The target, a pyridoxamine 5'-phosphate oxidase family protein from uncultured Bilophila sp.: MGRQDRFRSDREFLEGVLNDAEDMTLAMNNNGNAPYVIPVNYVLMGDSLYIHTALTGRKLDLLRQNPRVGFTAYVDVHILREKATTTFRSVYGTGTAVIVEDLEEKRAALDAITVRYKSLCPRPAPDSMLHRVAVIRIDIDSLMGKHAPGEQEALKA

The starting design, an 88-residue minibinder: NREEQEFQRFKQEALQRFPQQFQLLPGMDRQDIDQLILVFYLRGLDTGRAGNLIAYFENELNIFVNVYQAQFRRFRDDRRDRRDRRDR

The predicted pose of the binder on its target:
């Protein structure tokens, strides 16, 4: 169980992981059944996370029933065979999902998502898209980081 | 590659005219800012604002900055910023 007990709560570490990860995993309550857990595209704006989804579907249905969520993201995962351990930088947290109704907030969130994920060809969504997707703000309730640096990250170099 | 040159000229003008607004987006690095400029530029063209593109851009940038900053302002306006950072 080696070096995986290094907890981090400093903003720079937490934001670094959230900015570096390609996706995050979102966990949603499922009315007493196994949780619904999926990867989602996201963006950090200020101190809030934003995702988008179809206007109808399982994510929205579950979040309307219970807006409390868990999430995690991680990067730099490497197996160090000599020590039977794994490096990583990760964050995990909880939040409360809010369906964004304000059109200016919705547009800004969609633009930020476009910037994050469509960098090769960032064709902006037309104005009609504002009415064809849902945007969810996750107000973060708790956030913690965990860092397992390799015993010499250069061992893999 | 006239289209790329026109965008680069627009980008330089935007960066020169609105540096204070871009400074209000600390979570966005230069590549993010360049992409945001491109998003607003293309939307301005697609919506028929080519004759007033810099004014359109300023309006879109100000809206984006206001939304972005509102996520920080919740902590600052709530004087609880210190409680959230102190041992409670």
């Amino acid at each position: 169980m080696g070096r995986q007990d290094r907890f981090r709560s400093d903003r720079e570490f937490l934001e670094g992981v959230l900015n570096d990860a390609e996706d995050m995993t979102l966990a949603m309550n499922n009315n007493g059944n196994a949780p619904y857990v999926i990867p989602v595209n996201y963006v950090l704006m200020g101190d809030s996370l934003y995702i988008h989804t179809a206007l109808t579907g399982r994510k929205l249905d579950l979040l309307r029933q219970n807006p409390r969520v868990g999430f995690t993201a991680y990067v730099d995962v490497h197996i160090l065979r000599e020590k039977a351990t794994t490096t990583f930088r990760s964050v995990y947290g909880t939040g409360t999902a809010v369906i964004v109704e304000d059109l200016e907030e919705k547009r800004a969130a969609l633009d930020a998502i476009t910037v994050r994920y469509k960098s090769l060809c960032p064709r902006p969504a037309p104005d009609s898209m504002l009415h064809r997707v849902a945007v969810i703000r996750i107000d973060i309730d708790s956030l913690m980081g965990k860092h397992a640096p390799g015993e010499q990250e250069a061992l893999k170099a | 590659n006239r289209e790329e040159q026109e965008f680069q000229r627009f980008k330089q003008e935007a960066l020169q005219r609105f540096p204070q607004q871009f400074q209000l987006l600390p979570g966005m690095d230069r590549q993010d800012i360049d992409q945001l400029i491109l998003v607003f530029y293309l939307r301005g063209l697609d919506t028929g604002r080519a004759g007033n593109l810099i004014a359109y851009f300023e309006n879109e940038l100000n809206i984006f900055v206001n939304v972005y900053q509102a996520q920080f302002r919740r902590f600052r306006d709530d004087r609880r910023d210190r409680r959230d950072r102190r041992d409670r």

The binder's third helix lay against target D111, V115 and the loop around P124. Its fourth helix and the following loop ran from target E104 and A108 to the strands and turn spanning M45 to Y50. All structures and effects on binding were computed, not measured. Each mutant was compared with the parent sequence, the best design up to that point.

The first mutant was Q35E+T47E. Binder Q35 had rested against target V115 and S119, while T47 had no stable contact. Predicted affinity sank below that of the parent sequence. E35 kept only target V115, and E47 sat near target D127, suggesting repulsion between the acids.

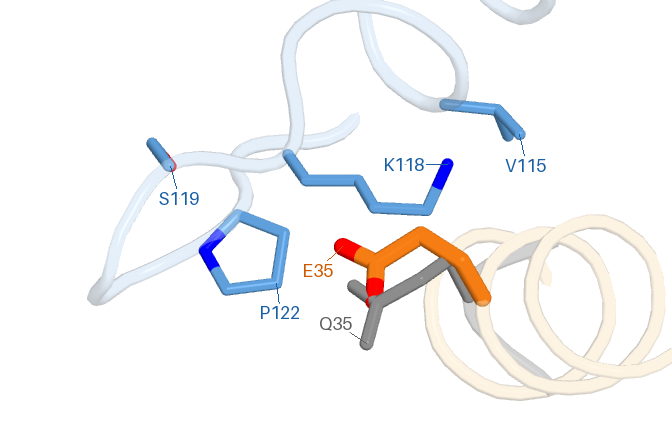
Q35E with target V115, K118, S119 and P122, showing the old side chain in gray, the new in orange and target residues in blue. These views use one predicted model apiece and draw its polar contacts as dashes; some don't hold up in repeat predictions, and the text doesn't count them.

In L42Q+F75W+R76P, the old leucine had touched target P124, the phenylalanine target D47, and the arginine nothing consistently. With these edits applied, binding was predicted to strengthen, and the mutant became the parent sequence. Q42 met target R123 and P124. In the binder's loop, W75 reached target R11, L14, D47 and L143, and P76 met target I140 and S142. The larger ring and rigid proline plausibly extended the interface, though no edit was isolated.

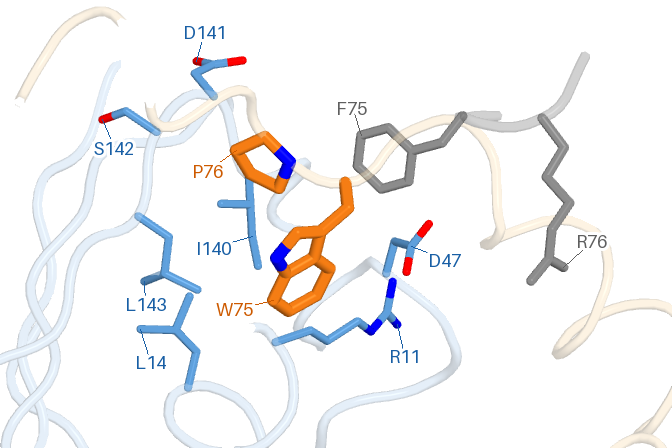
F75W+R76P with target R11, L14, D47, I140, S142 and L143, the old binder laid onto the new pose.

I63A+N66R altered helix 4, where I63 had touched target E104 and N66 had lacked a partner. The pair probably enhanced recognition, per the model, and was carried forward. A63 still touched target E104, and R66 formed a salt bridge with it. The smaller alanine may have made room for this charge pairing.

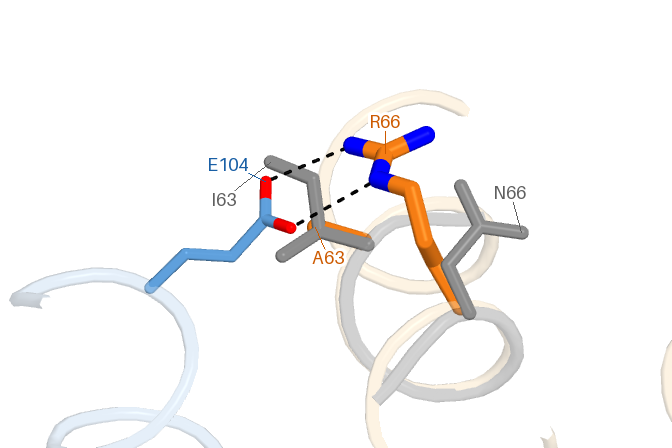
I63A+N66R with target E104.

R43D+Y68Q replaced an arginine that had bridged to target D111 beside R107 and P124, and a tyrosine lying on target M45 and G46. The mutant was predicted to underperform the parent sequence by far. It could not be placed reliably, leaving its contacts unknown. An acid facing target D111 and the loss of aromatic packing were both plausible causes.

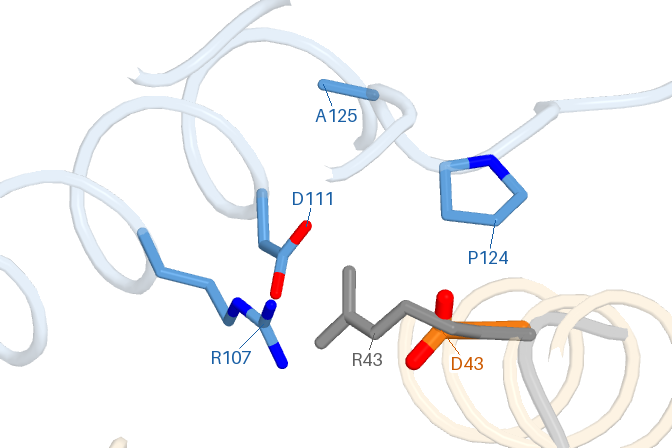
R43D laid onto the earlier design's pose, with target R107, D111 and P124.

Before L38F+V67Y, binder L38 had touched target P122, and V67 had nestled against target E104, E105 and A108. Computed affinity fell sharply. F38 only grazed the target, while Y67 hydrogen-bonded to target D102 but left A108. Binder A63, F64 and Q71 also lost contacts, suggesting that the bulky ring displaced helix 4.

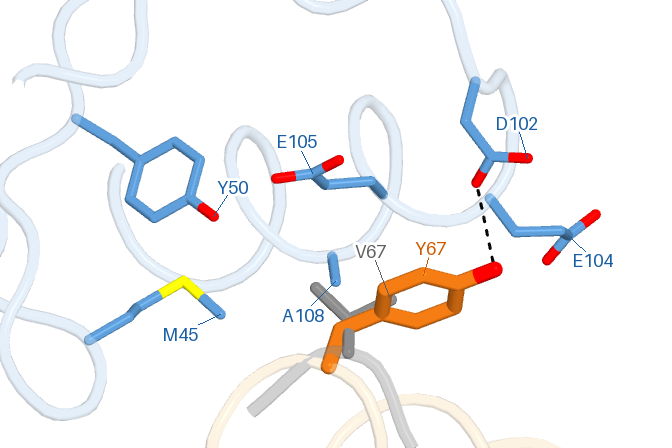
V67Y with target D102, E104, E105 and A108.

F40L+A63G+V67S edited the same valine, along with A63, which had touched target E104, and F40, which had skimmed target D111. Predicted affinity dropped far below that of the parent sequence. The new residues made only glancing contact, and binder D46 lost its salt bridge to target R123. Glycine and serine probably offered too little packing surface and may have loosened the helix.

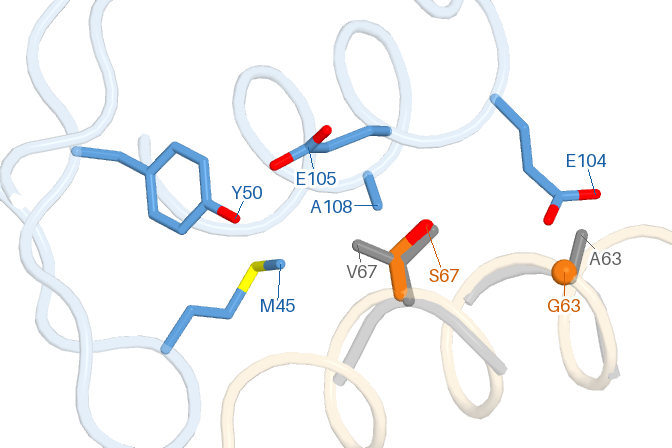
V67S+A63G with target M45, E104, E105 and A108.

Q35E+R66N changed a glutamine then lying against target V115 and P122, and the arginine paired with target E104. Binding was expected to weaken with these edits. E35 touched target V115 and K118, while N66 found no lasting partner. The lost salt bridge was a likely cause, although Q35E may have contributed.

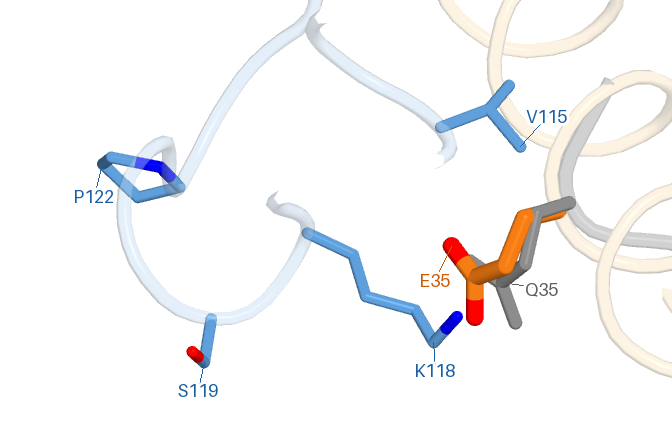
Q35E with target V115, K118, S119 and P122.

Next came R74K+R83A. Binder R74, near target R137, had made a backbone hydrogen bond to target D47 and a salt bridge to D139, whereas binder R83 had no regular contact. In the model, recognition probably remained intact, and the parent sequence was retained. K74 reproduced the arginine's interactions and A83 stayed unengaged, so either positive residue seemed adequate at 74.

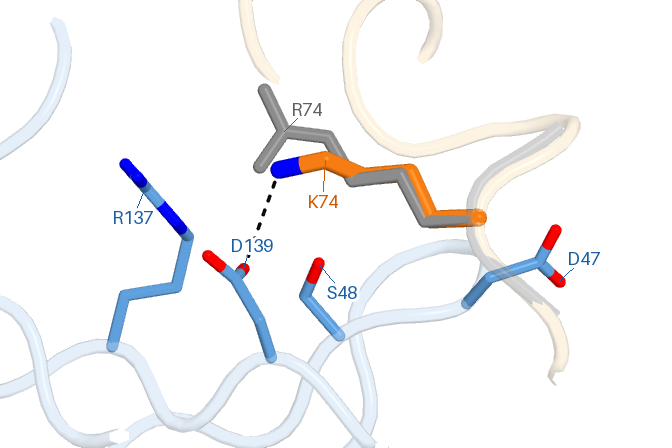
R74K with target D47, S48, R137 and D139.

V39R+R66K+Q71I spanned both interface helices. V39 had touched target D111 and P124, R66 had paired with target E104, and Q71 had hydrogen-bonded to target D47, S48 and Y50. This binder fared far worse than the parent sequence in the prediction, and no dependable placement emerged. Isoleucine cannot make side-chain hydrogen bonds, and arginine may have crowded position 39, but the effects could not be separated.

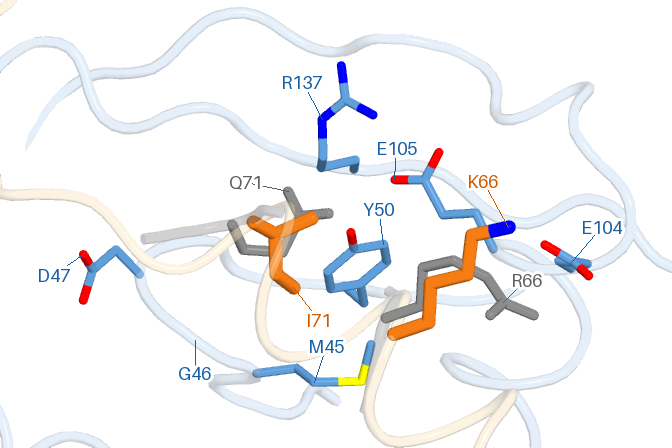
Q71I+R66K with target D47, Y50 and E104.

In E60Q+F72L, the old glutamate had bridged to target R107 while lying near the acidic D111, and the phenylalanine had covered target G46. Predicted affinity rose, making this the parent sequence. Q60 merely brushed target R107, and L72 still covered target G46. Relief of repulsion may have outweighed the lost bridge, or leucine may have fitted the turn better.

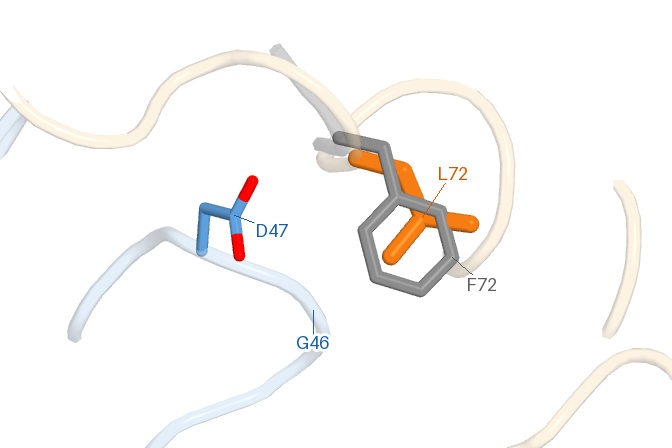
F72L with target G46 and D47.

Q60E+D84R changed the glutamine brushing target R107 and a helix 5 aspartate without stable contacts. Modelled affinity sank below that of the parent sequence. E60 regained both the bridge to target R107 and the proximity to D111, while binder Q71 lost its hydrogen bond to target Y50. This fitted a preference for a neutral residue at 60, although D84R could also have mattered.

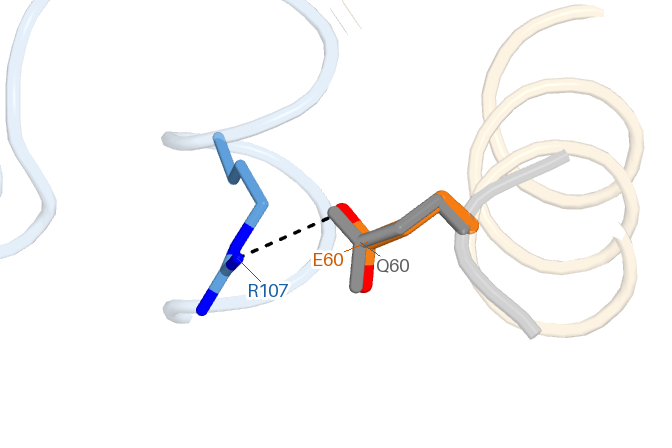
Q60E with target R107.

Before L38E+L72G+D87N, L38 had grazed target L120 and P122, L72 had covered target G46, and D87 had no steady partner. Once the edits were applied, binding was predicted to weaken. E38 touched target P122, but G72 hardly reached the turn, and binder Q71 lost its backbone hydrogen bond to target D47. Flexible glycine may have unsettled the loop.

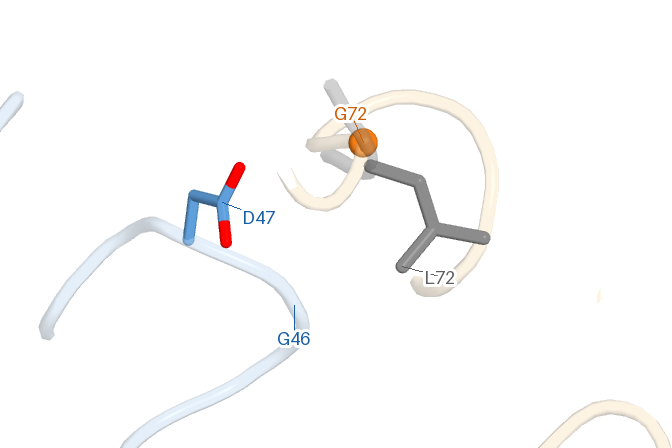
L72G with target G46 and D47.

D84L+D87N removed two helix 5 acids, neither in regular contact with the target. Per the model, recognition was probably unchanged, so the parent sequence stood. Neither new residue engaged the target, which likely explained the tolerance.

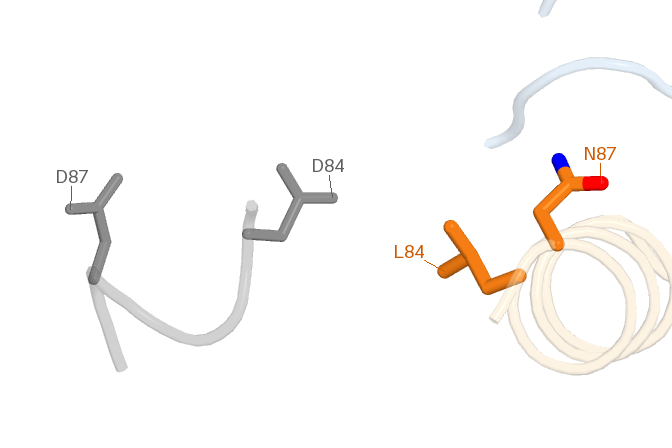
D84L+D87N, the old binder laid onto the new pose, with no target residue close enough to draw.

Q35W+W75F replaced a glutamine on target V115 and the tryptophan spanning target R11, L14, E15, L44, D47 and L143. The mutant was predicted to underperform the parent sequence. W35 added target K118 and P122, while F75 gained target I140 but lost L14, E15, L44 and the backbone hydrogen bond to D47. The smaller ring probably filled this patch less well, though W35 may have shared the blame.

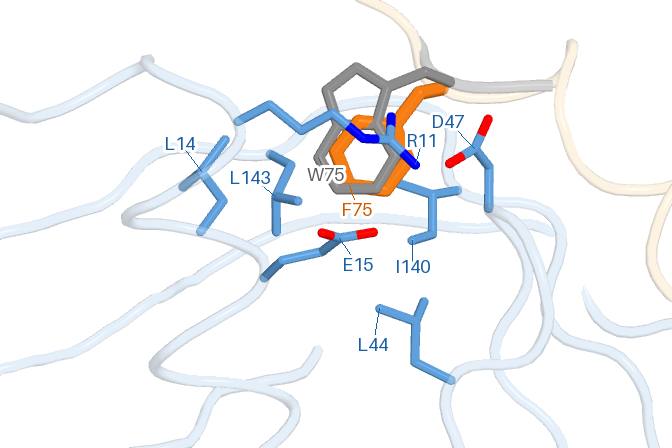
W75F with target R11, L14, E15, L44, D47, I140 and L143.

Q71L+R74H altered the glutamine hydrogen-bonded to target S48 and Y50 and the arginine paired with target D139. Computed affinity fell steeply relative to the parent sequence, and the bound arrangement was too uncertain to interpret. Nonpolar leucine and mostly uncharged histidine presumably could not sustain those interactions.

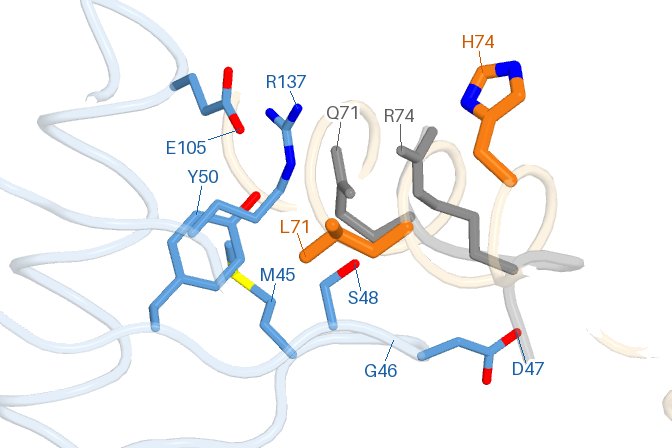
Q71L+R74H laid onto the earlier design's pose, with target D47, S48, Y50 and R137.

The best design carried L42Q+E60Q+I63A+N66R+F72L+F75W+R76P. It had a confidently modelled interface and was predicted to bind far better than the start.

Its sequence: NREEQEFQRFKQEALQRFPQQFQLLPGMDRQDIDQLILVFYQRGLDTGRAGNLIAYFENQLNAFVRVYQAQLRRWPDDRRDRRDRRDR

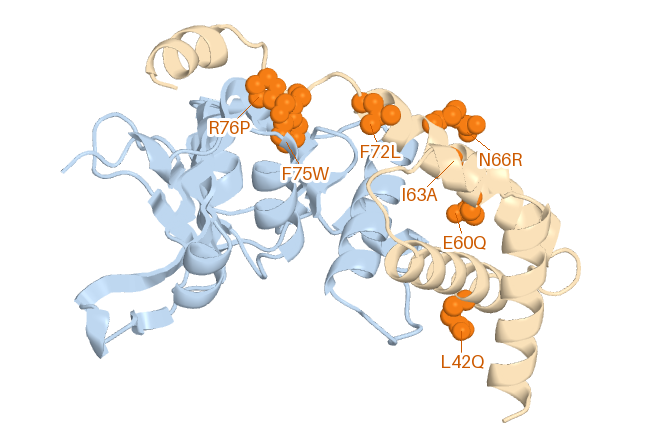
The final complex, with the target pale blue, the binder pale orange and side chains that differ from the start as orange spheres.

Because edits always came in groups, preferences at single positions remained inferences. In the binder's loop, the predictions favored tryptophan at 75 against target L14, L44 and L143, proline at 76, leucine at 72 over target G46, and arginine or lysine at 74 for target D139. In helix 4, they favored glutamine at 71 for hydrogen bonds to target S48 and Y50, arginine at 66 for target E104, compact alanine and valine at 63 and 67, and a neutral residue at 60. The aromatic F64 and Y68 covered target M45, while helix 3 supplied V39 for packing and R43 and D46 for salt bridges to target D111 and R123, respectively. The predictions disfavored mutants with acids near the target's acids, an aliphatic residue at 71, tyrosine or serine at 67, or glycine at 63 or 72.